Scientist: The target is a Pseudomonas acetyltransferase: MTTPARWQPADDAEGLPFARALTRRTMTPYYTRYELLWRDEDYDAGWSWRENYLLMGPDGPLGYISLTQDPRALYIREFHLIDTARRQGQGTAALKEAFELAARRGLSAVRLTVFKANPAQRLYERQGFAVVGEDGCFWRMERNVETTVSGDRIGTRTAWRAG

The starting minibinder is: MYEYTEDEAAIIRLYLDWEKSGDEEIFEEIIAELKESRKSSGFGGVNIVLSLLRGNKEEKLKKFLKEMFSDTAEEFLKQEKAAQ

A model of the two together, with the target as the first chain:
């Protein structure tokens, strides 16, 4: 059991190169599978309009998370851990922080998409996300942000009955 | 029930029009709107669309758009009908 990573705003000088390399490495199998072209320029353009955080451990970054939002929802656009940080509760801890952030911002939901082949779907389901649609090779997933006043209890009312 | 954003709904309606007509101008508008609304839509696959566009893979791109939107468009229409 390890201490949850601390969220640190990621800068372009050190954060961007780390996040880009981690994402390219993690997503290469999917890009290969679907005959897609990875371009650093496309990744960097997306980075520029997102909220980016390093997930910091005691010895350096364990991963990163990239977010956007609209009036209703917080969107997890990228979320990756280095191999040695996986399956040690860091994914669960980061998602709990994202739900708490969404609640503090008054948002109603957290949304993401995930490749259907990606085992991370299991983590999202355990954390209360439900599949709410599909976009080709992606599942579209959502978890409602349950707020009673004082907000510590997560209700069992998830939107898992997506069509 | 998934609540589509205004940008998502507009793009789905363009897709439905394109599915019926095959109109190249509507196809180009779908691509333009996917680019312009990247911050405000939750569609999976926008990066794939942009990758195929940049690779000049028009036939693969059209096939991918159909795969990307067919289930979403069907669900969107069900929700529209249920709201009547």

All structures and binding effects discussed here are computed predictions, and none is measured.

Should the I48→M variant be considered a downgrade from the starting sequence?

Colleague: No, it is predicted to be essentially a lateral move. In the binder's third helix, I48 rests against target L36, F115 and F138. Methionine keeps L36 and F138 and trades F115 for Y34 and C137, suggesting that this patch accepts either hydrophobic side chain. The parent sequence, our best so far, keeps isoleucine.

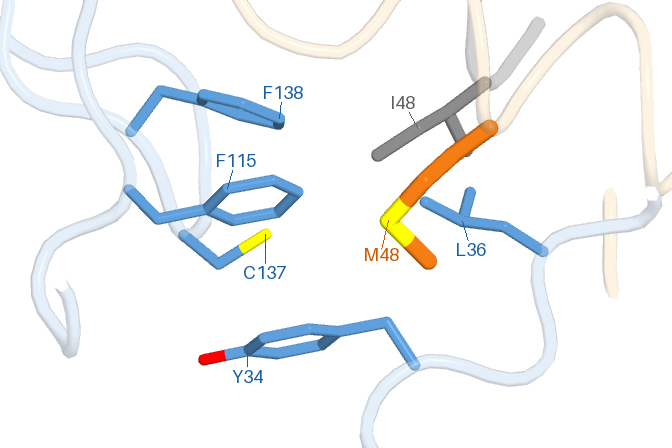
I48→M is shown with the old side chain gray, the new one orange, and target Y34, L36, F115, C137 and F138 blue. The close-ups each come from a single predicted structure, whose polar contacts are dashed; the text goes by what most predictions agree on, which may be fewer bonds.

Scientist: Evaluate the effect of R38→L with R54→M on affinity.

Colleague: Predicted affinity decreases sharply. Binder loop residue R38 lies against target W49, while R54, in the third helix, leans on target R39 despite their like charges and forms a salt bridge with target D42. Both replacements only graze the target. The binder shifts, and its E3 and I48 lose packing too. The missing bridge may matter, but this pair cannot separate the two changes.

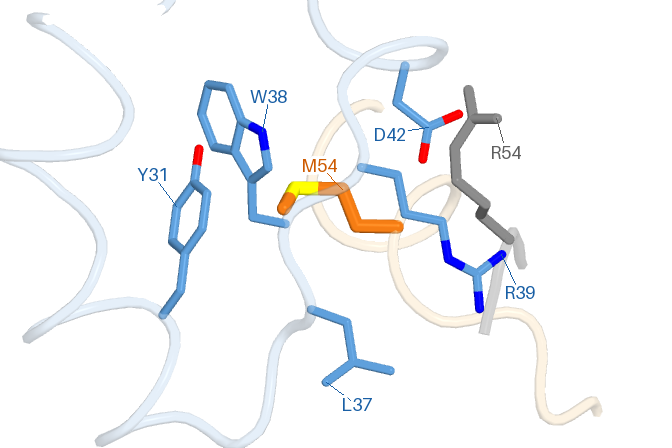
R54→M is shown near target Y31, L37, W38, R39 and D42, with the old binder laid onto the new pose.

Scientist: I'm thinking about G44→H. Worth it?

Colleague: Probably not; binding is predicted to fall. This loop glycine makes a backbone hydrogen bond to target D135, whereas histidine merely brushes target F138. The binder moves, losing contacts with target W49, F115 and G136, so there may be little room for a side chain here.

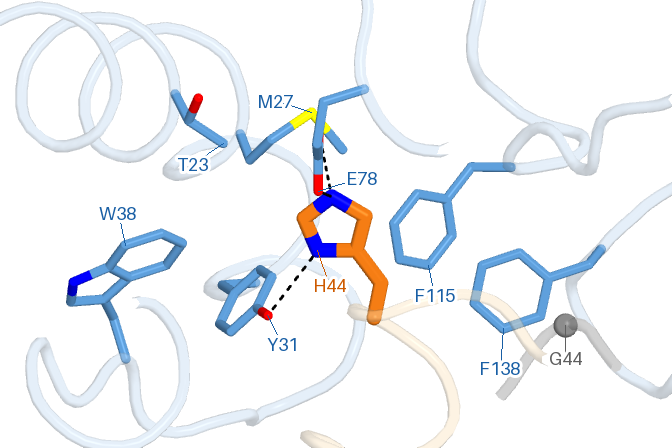
G44→H is shown among target T23, M27, Y31, W38, E78, F115 and F138, with the old binder laid onto the new pose.

Scientist: Evaluate K78→R: better binder, worse binder, or equivalent?

Colleague: Equivalent, by prediction. Neither side chain keeps a lasting contact with the target from this spot in the fourth helix, and the charge is the same. The parent sequence stays.

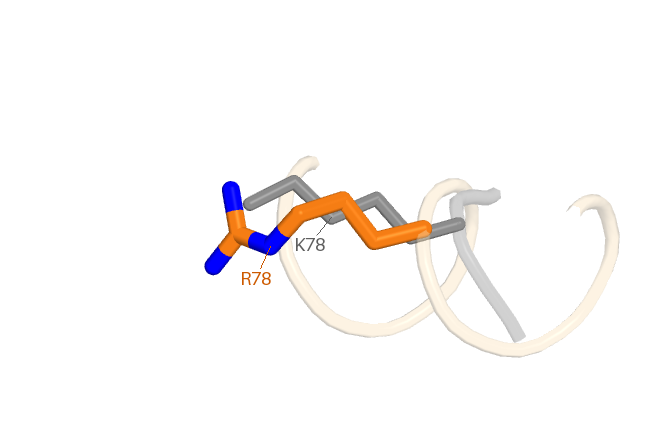
K78→R is shown with no target residue close enough to draw.

Scientist: Does binding get worse or better with Y4→A and E75→V?

Colleague: Much worse, the prediction says. Binder loop residue Y4 only skims target R140, and E75, in the fourth helix, has no stable contact, yet the variant cannot be placed reliably on the target. The contacts don't explain so large a loss.

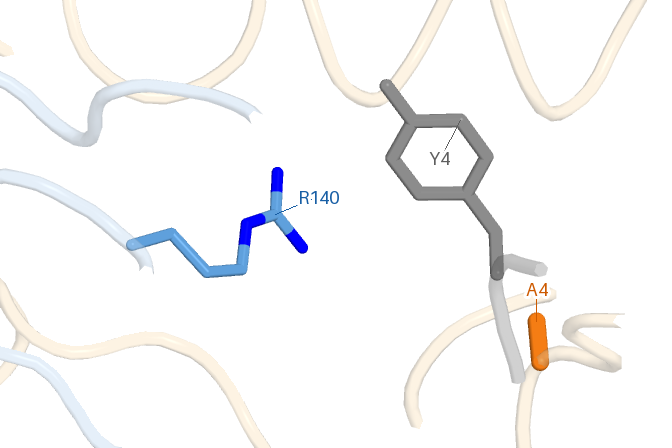
Y4→A is shown beside target R140.

Scientist: Should R38→A count as a downgrade from the parent sequence?

Colleague: Yes, a predicted downgrade. The binder's long arginine lies against target W49, which alanine hardly reaches. Covering that aromatic ring seems to be useful.

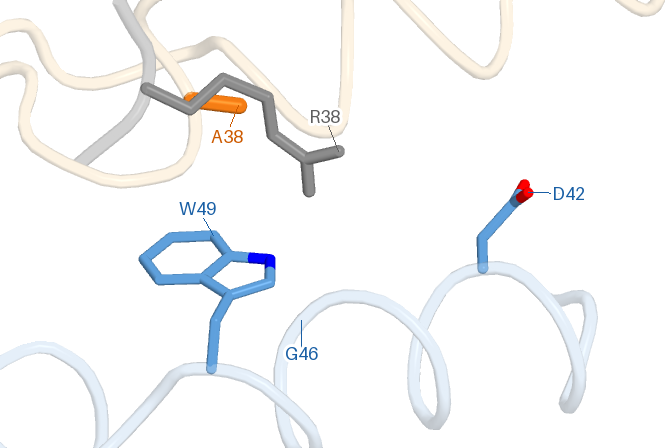
R38→A is shown with target D42, G46 and W49.

Scientist: What effect does G42→L have on affinity?

Colleague: Computed affinity drops steeply. This loop glycine sits lightly against target Y75, R77, T113, D135 and R140, and leucine retains only a faint touch on R140. The loop may need glycine's small size or backbone freedom to settle there.

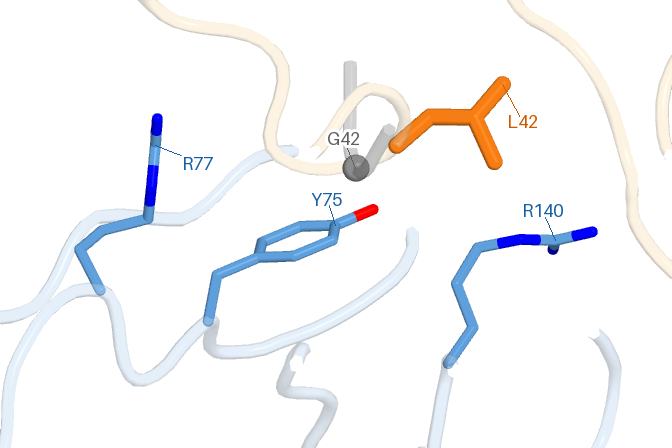
G42→L is shown with target Y75, R77 and R140.

Scientist: How about F43→Y? Is it worth making?

Colleague: Probably not; weaker binding is expected. Binder loop residue F43 rests on target R140. Tyrosine keeps that and adds target D135, while binder S40 and S41 gain contacts with target T68 and Y75. Those gains leave the decline unexplained: more contacts need not mean a better design.

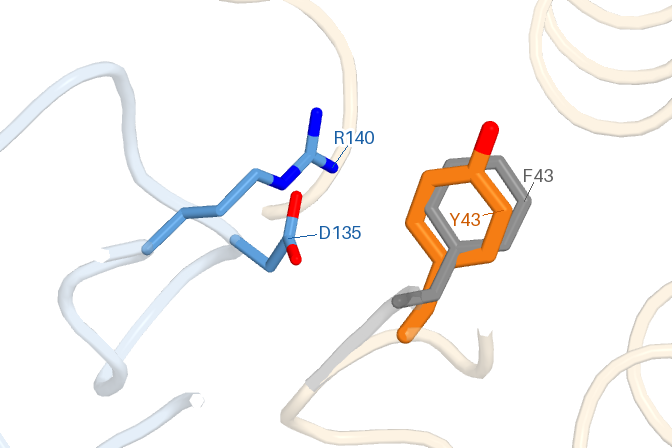
F43→Y is shown beside target D135 and R140.

Scientist: Does M68→V make a better, worse or equivalent binder?

Colleague: A far worse binder, as modelled. M68, in the fourth helix, makes only glancing contact with target E134, D135 and G136, but with valine no dependable binding arrangement emerges. Valine is shorter and less suited to helices, so it may unsettle this part of the binder.

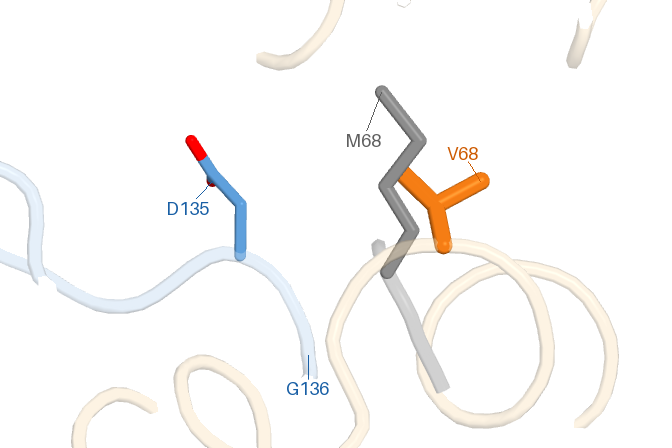
M68→V is shown near target D135 and G136, with the variant laid onto the earlier design's pose.

Scientist: Can you tell me whether binding gets worse or better with K57→R?

Colleague: Better, according to the prediction. Neither residue at this loop position holds a steady target contact in this comparison. Elsewhere, binder K39 gains a backbone hydrogen bond to target T68, so the benefit may be indirect. R57 joins the parent sequence.

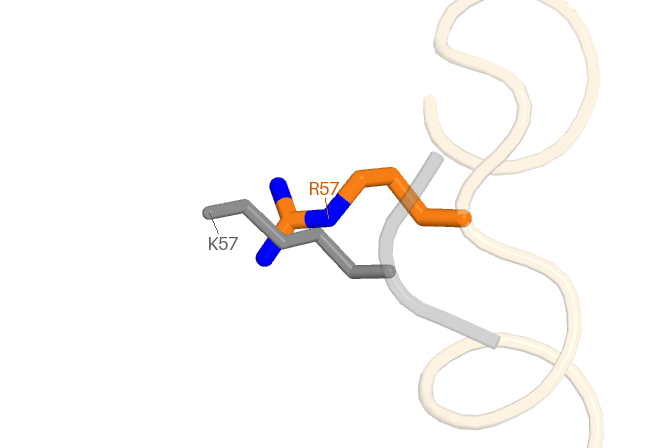
K57→R is shown with no target residue near enough to include.

Scientist: Is F43→L a downgrade from that new parent sequence?

Colleague: Yes, it is modelled as a downgrade. In this parent, F43 only brushes target T113, D135 and R140. Leucine settles against R140, and binder E3, T5 and E8 gain contacts with target R72. However, E3 loses its salt bridge to R72, and binder Y2 loses its hydrogen bond to target R111 and its packing against V132. That disturbance may outweigh the gains.

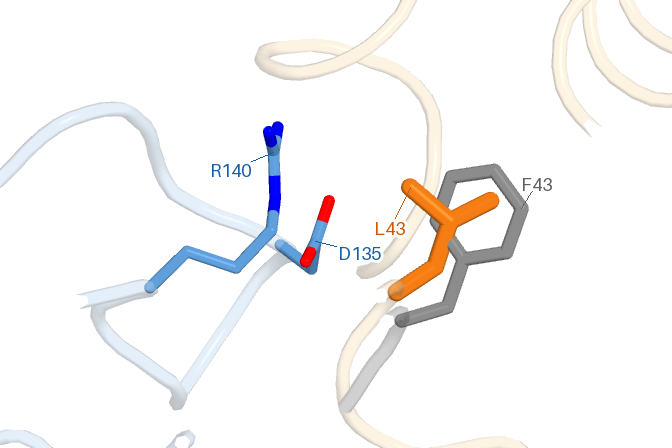
F43→L is shown beside target D135 and R140.

Scientist: Evaluate the effect of G45→L plus T72→K on affinity.

Colleague: Predicted affinity decreases greatly. Leucine presses on target F138, which the loop glycine only grazes. In the fourth helix, T72 hydrogen-bonds to target D135 and the backbone of E134; lysine replaces those bonds with a salt bridge to D135. The binder shifts, gaining contact with target D42 but losing contacts with V132, R77 and T68. Either larger side chain could be displacing it.

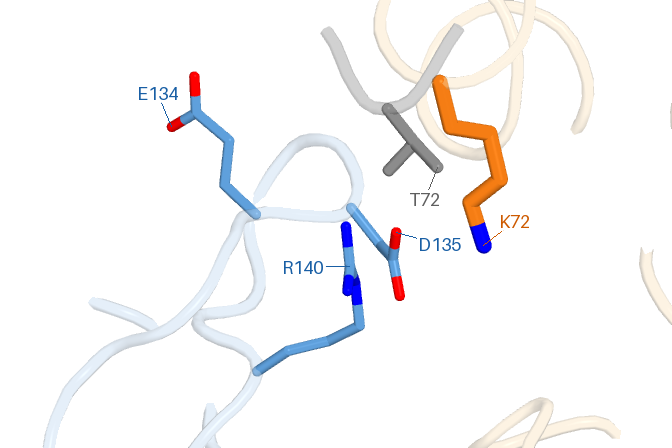
T72→K is shown with target E134, D135 and R140.

Scientist: I'm considering E3→A with S40→Y. Worth it?

Colleague: Probably not; a loss in binding is predicted. Both sit in binder loops. Alanine keeps E3's packing against target R72 and its backbone hydrogen bond to R111, but cannot form the salt bridge to R72. Tyrosine, like serine, only skims target D70, Y75 and R77. Binder R57 gains a bridge to target E35, while binder R38 and K39 lose backbone bonds to R77. Either change could be responsible.

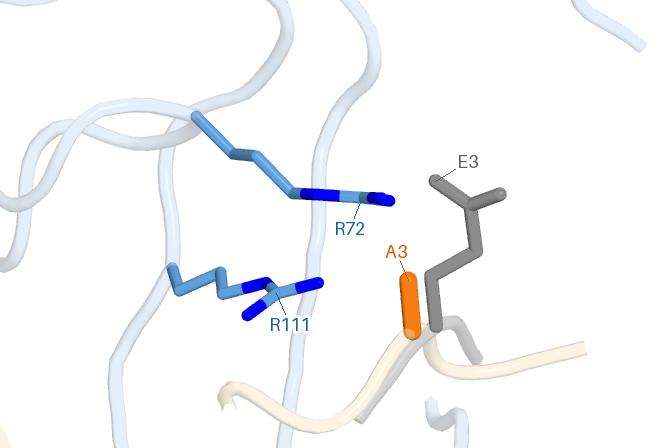
E3→A is shown with target R72 and R111.

Scientist: Evaluate Y2→K: better, worse, or equivalent?

Colleague: Far worse in predicted binding. In the binder's opening loop, Y2 hydrogen-bonds to target R111 and nestles against R111, V132 and R140. With lysine, the binder has no trustworthy placement. Losing the ring and bringing a positive charge near those arginines plausibly removes an anchor.

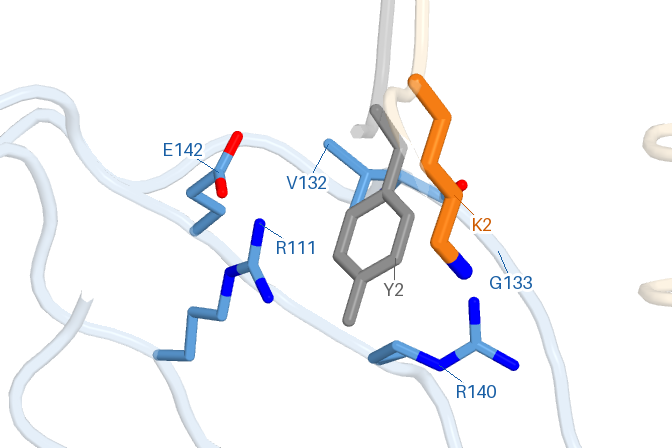
Y2→K is shown near target R111, V132, G133, R140 and E142, with the variant laid onto the earlier design's pose.

Scientist: Does binding get worse or better with K39→E and S41→V?

Colleague: Better, the prediction indicates. Binder loop residue K39 lies against target W49 and makes backbone hydrogen bonds to T68 and R77. Glutamate keeps the W49 contact and the R77 bond, loses the T68 bond, packs against R50 and T68, and forms salt bridges with R50 and R77. Valine preserves serine's backbone bond to R77, while binder R38 lets go of W49 and R77. Matching the target's positive charges is a likely explanation, though neither change is tried alone. Both are carried forward.

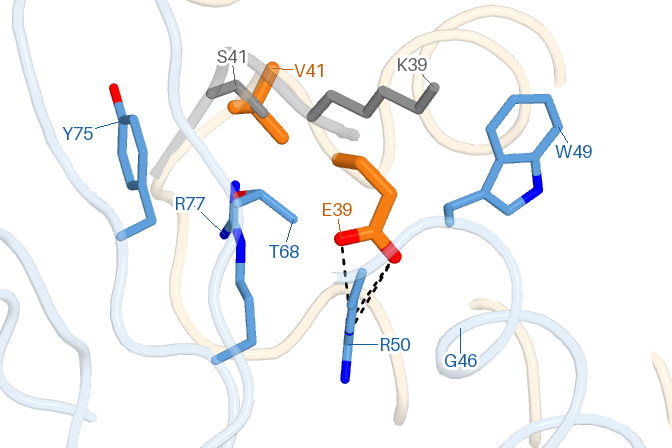
K39→E and S41→V are shown with target G46, W49, R50, T68, Y75 and R77.

Scientist: Which design is best overall?

Colleague: The one combining K39→E, S41→V and K57→R. It is predicted to bind far better than the start, with a confidently modelled interface: MYEYTEDEAAIIRLYLDWEKSGDEEIFEEIIAELKESRESVGFGGVNIVLSLLRGNREEKLKKFLKEMFSDTAEEFLKQEKAAQ

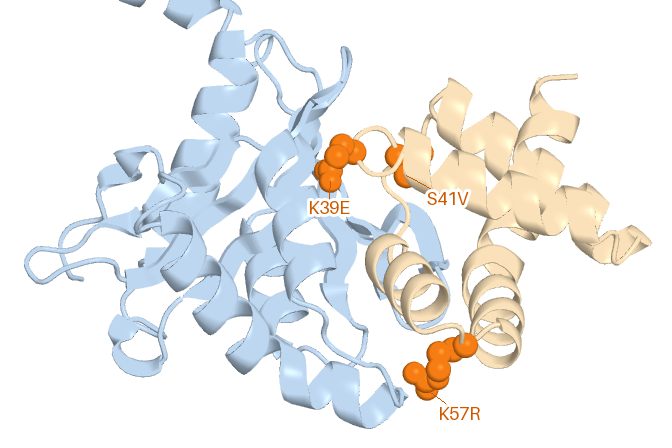
The whole final complex is shown with the target pale blue, the binder pale orange and the side chains that differ from the start as orange spheres.

Scientist: What does this target want from a binder?

Colleague: The predictions favor acidic side chains facing several of its arginines: binder E3 at target R72, and binder E39, accompanied by V41, at target R50 and R77. They favor tyrosine at binder position 2, against target R111, V132 and R140, and a side chain long enough to cover target W49. At binder position 48, either isoleucine or methionine suits the hydrophobic patch around target L36 and F138.

Polar contacts complete the final model. Binder R54 pairs with target E41 and binder K60 with target E35, whose backbone also takes a hydrogen bond from binder R57 in that model. Binder T72 hydrogen-bonds to target E134, D135 and R140. No variant isolates the worth of these contacts.

The predictions also favor keeping binder G42, F43, G44 and M68, even where their contacts look light. They argue against bulk at those glycines, lysine at position 2, and the paired replacements tried at 38 and 54, 4 and 75, 45 and 72, and 3 and 40.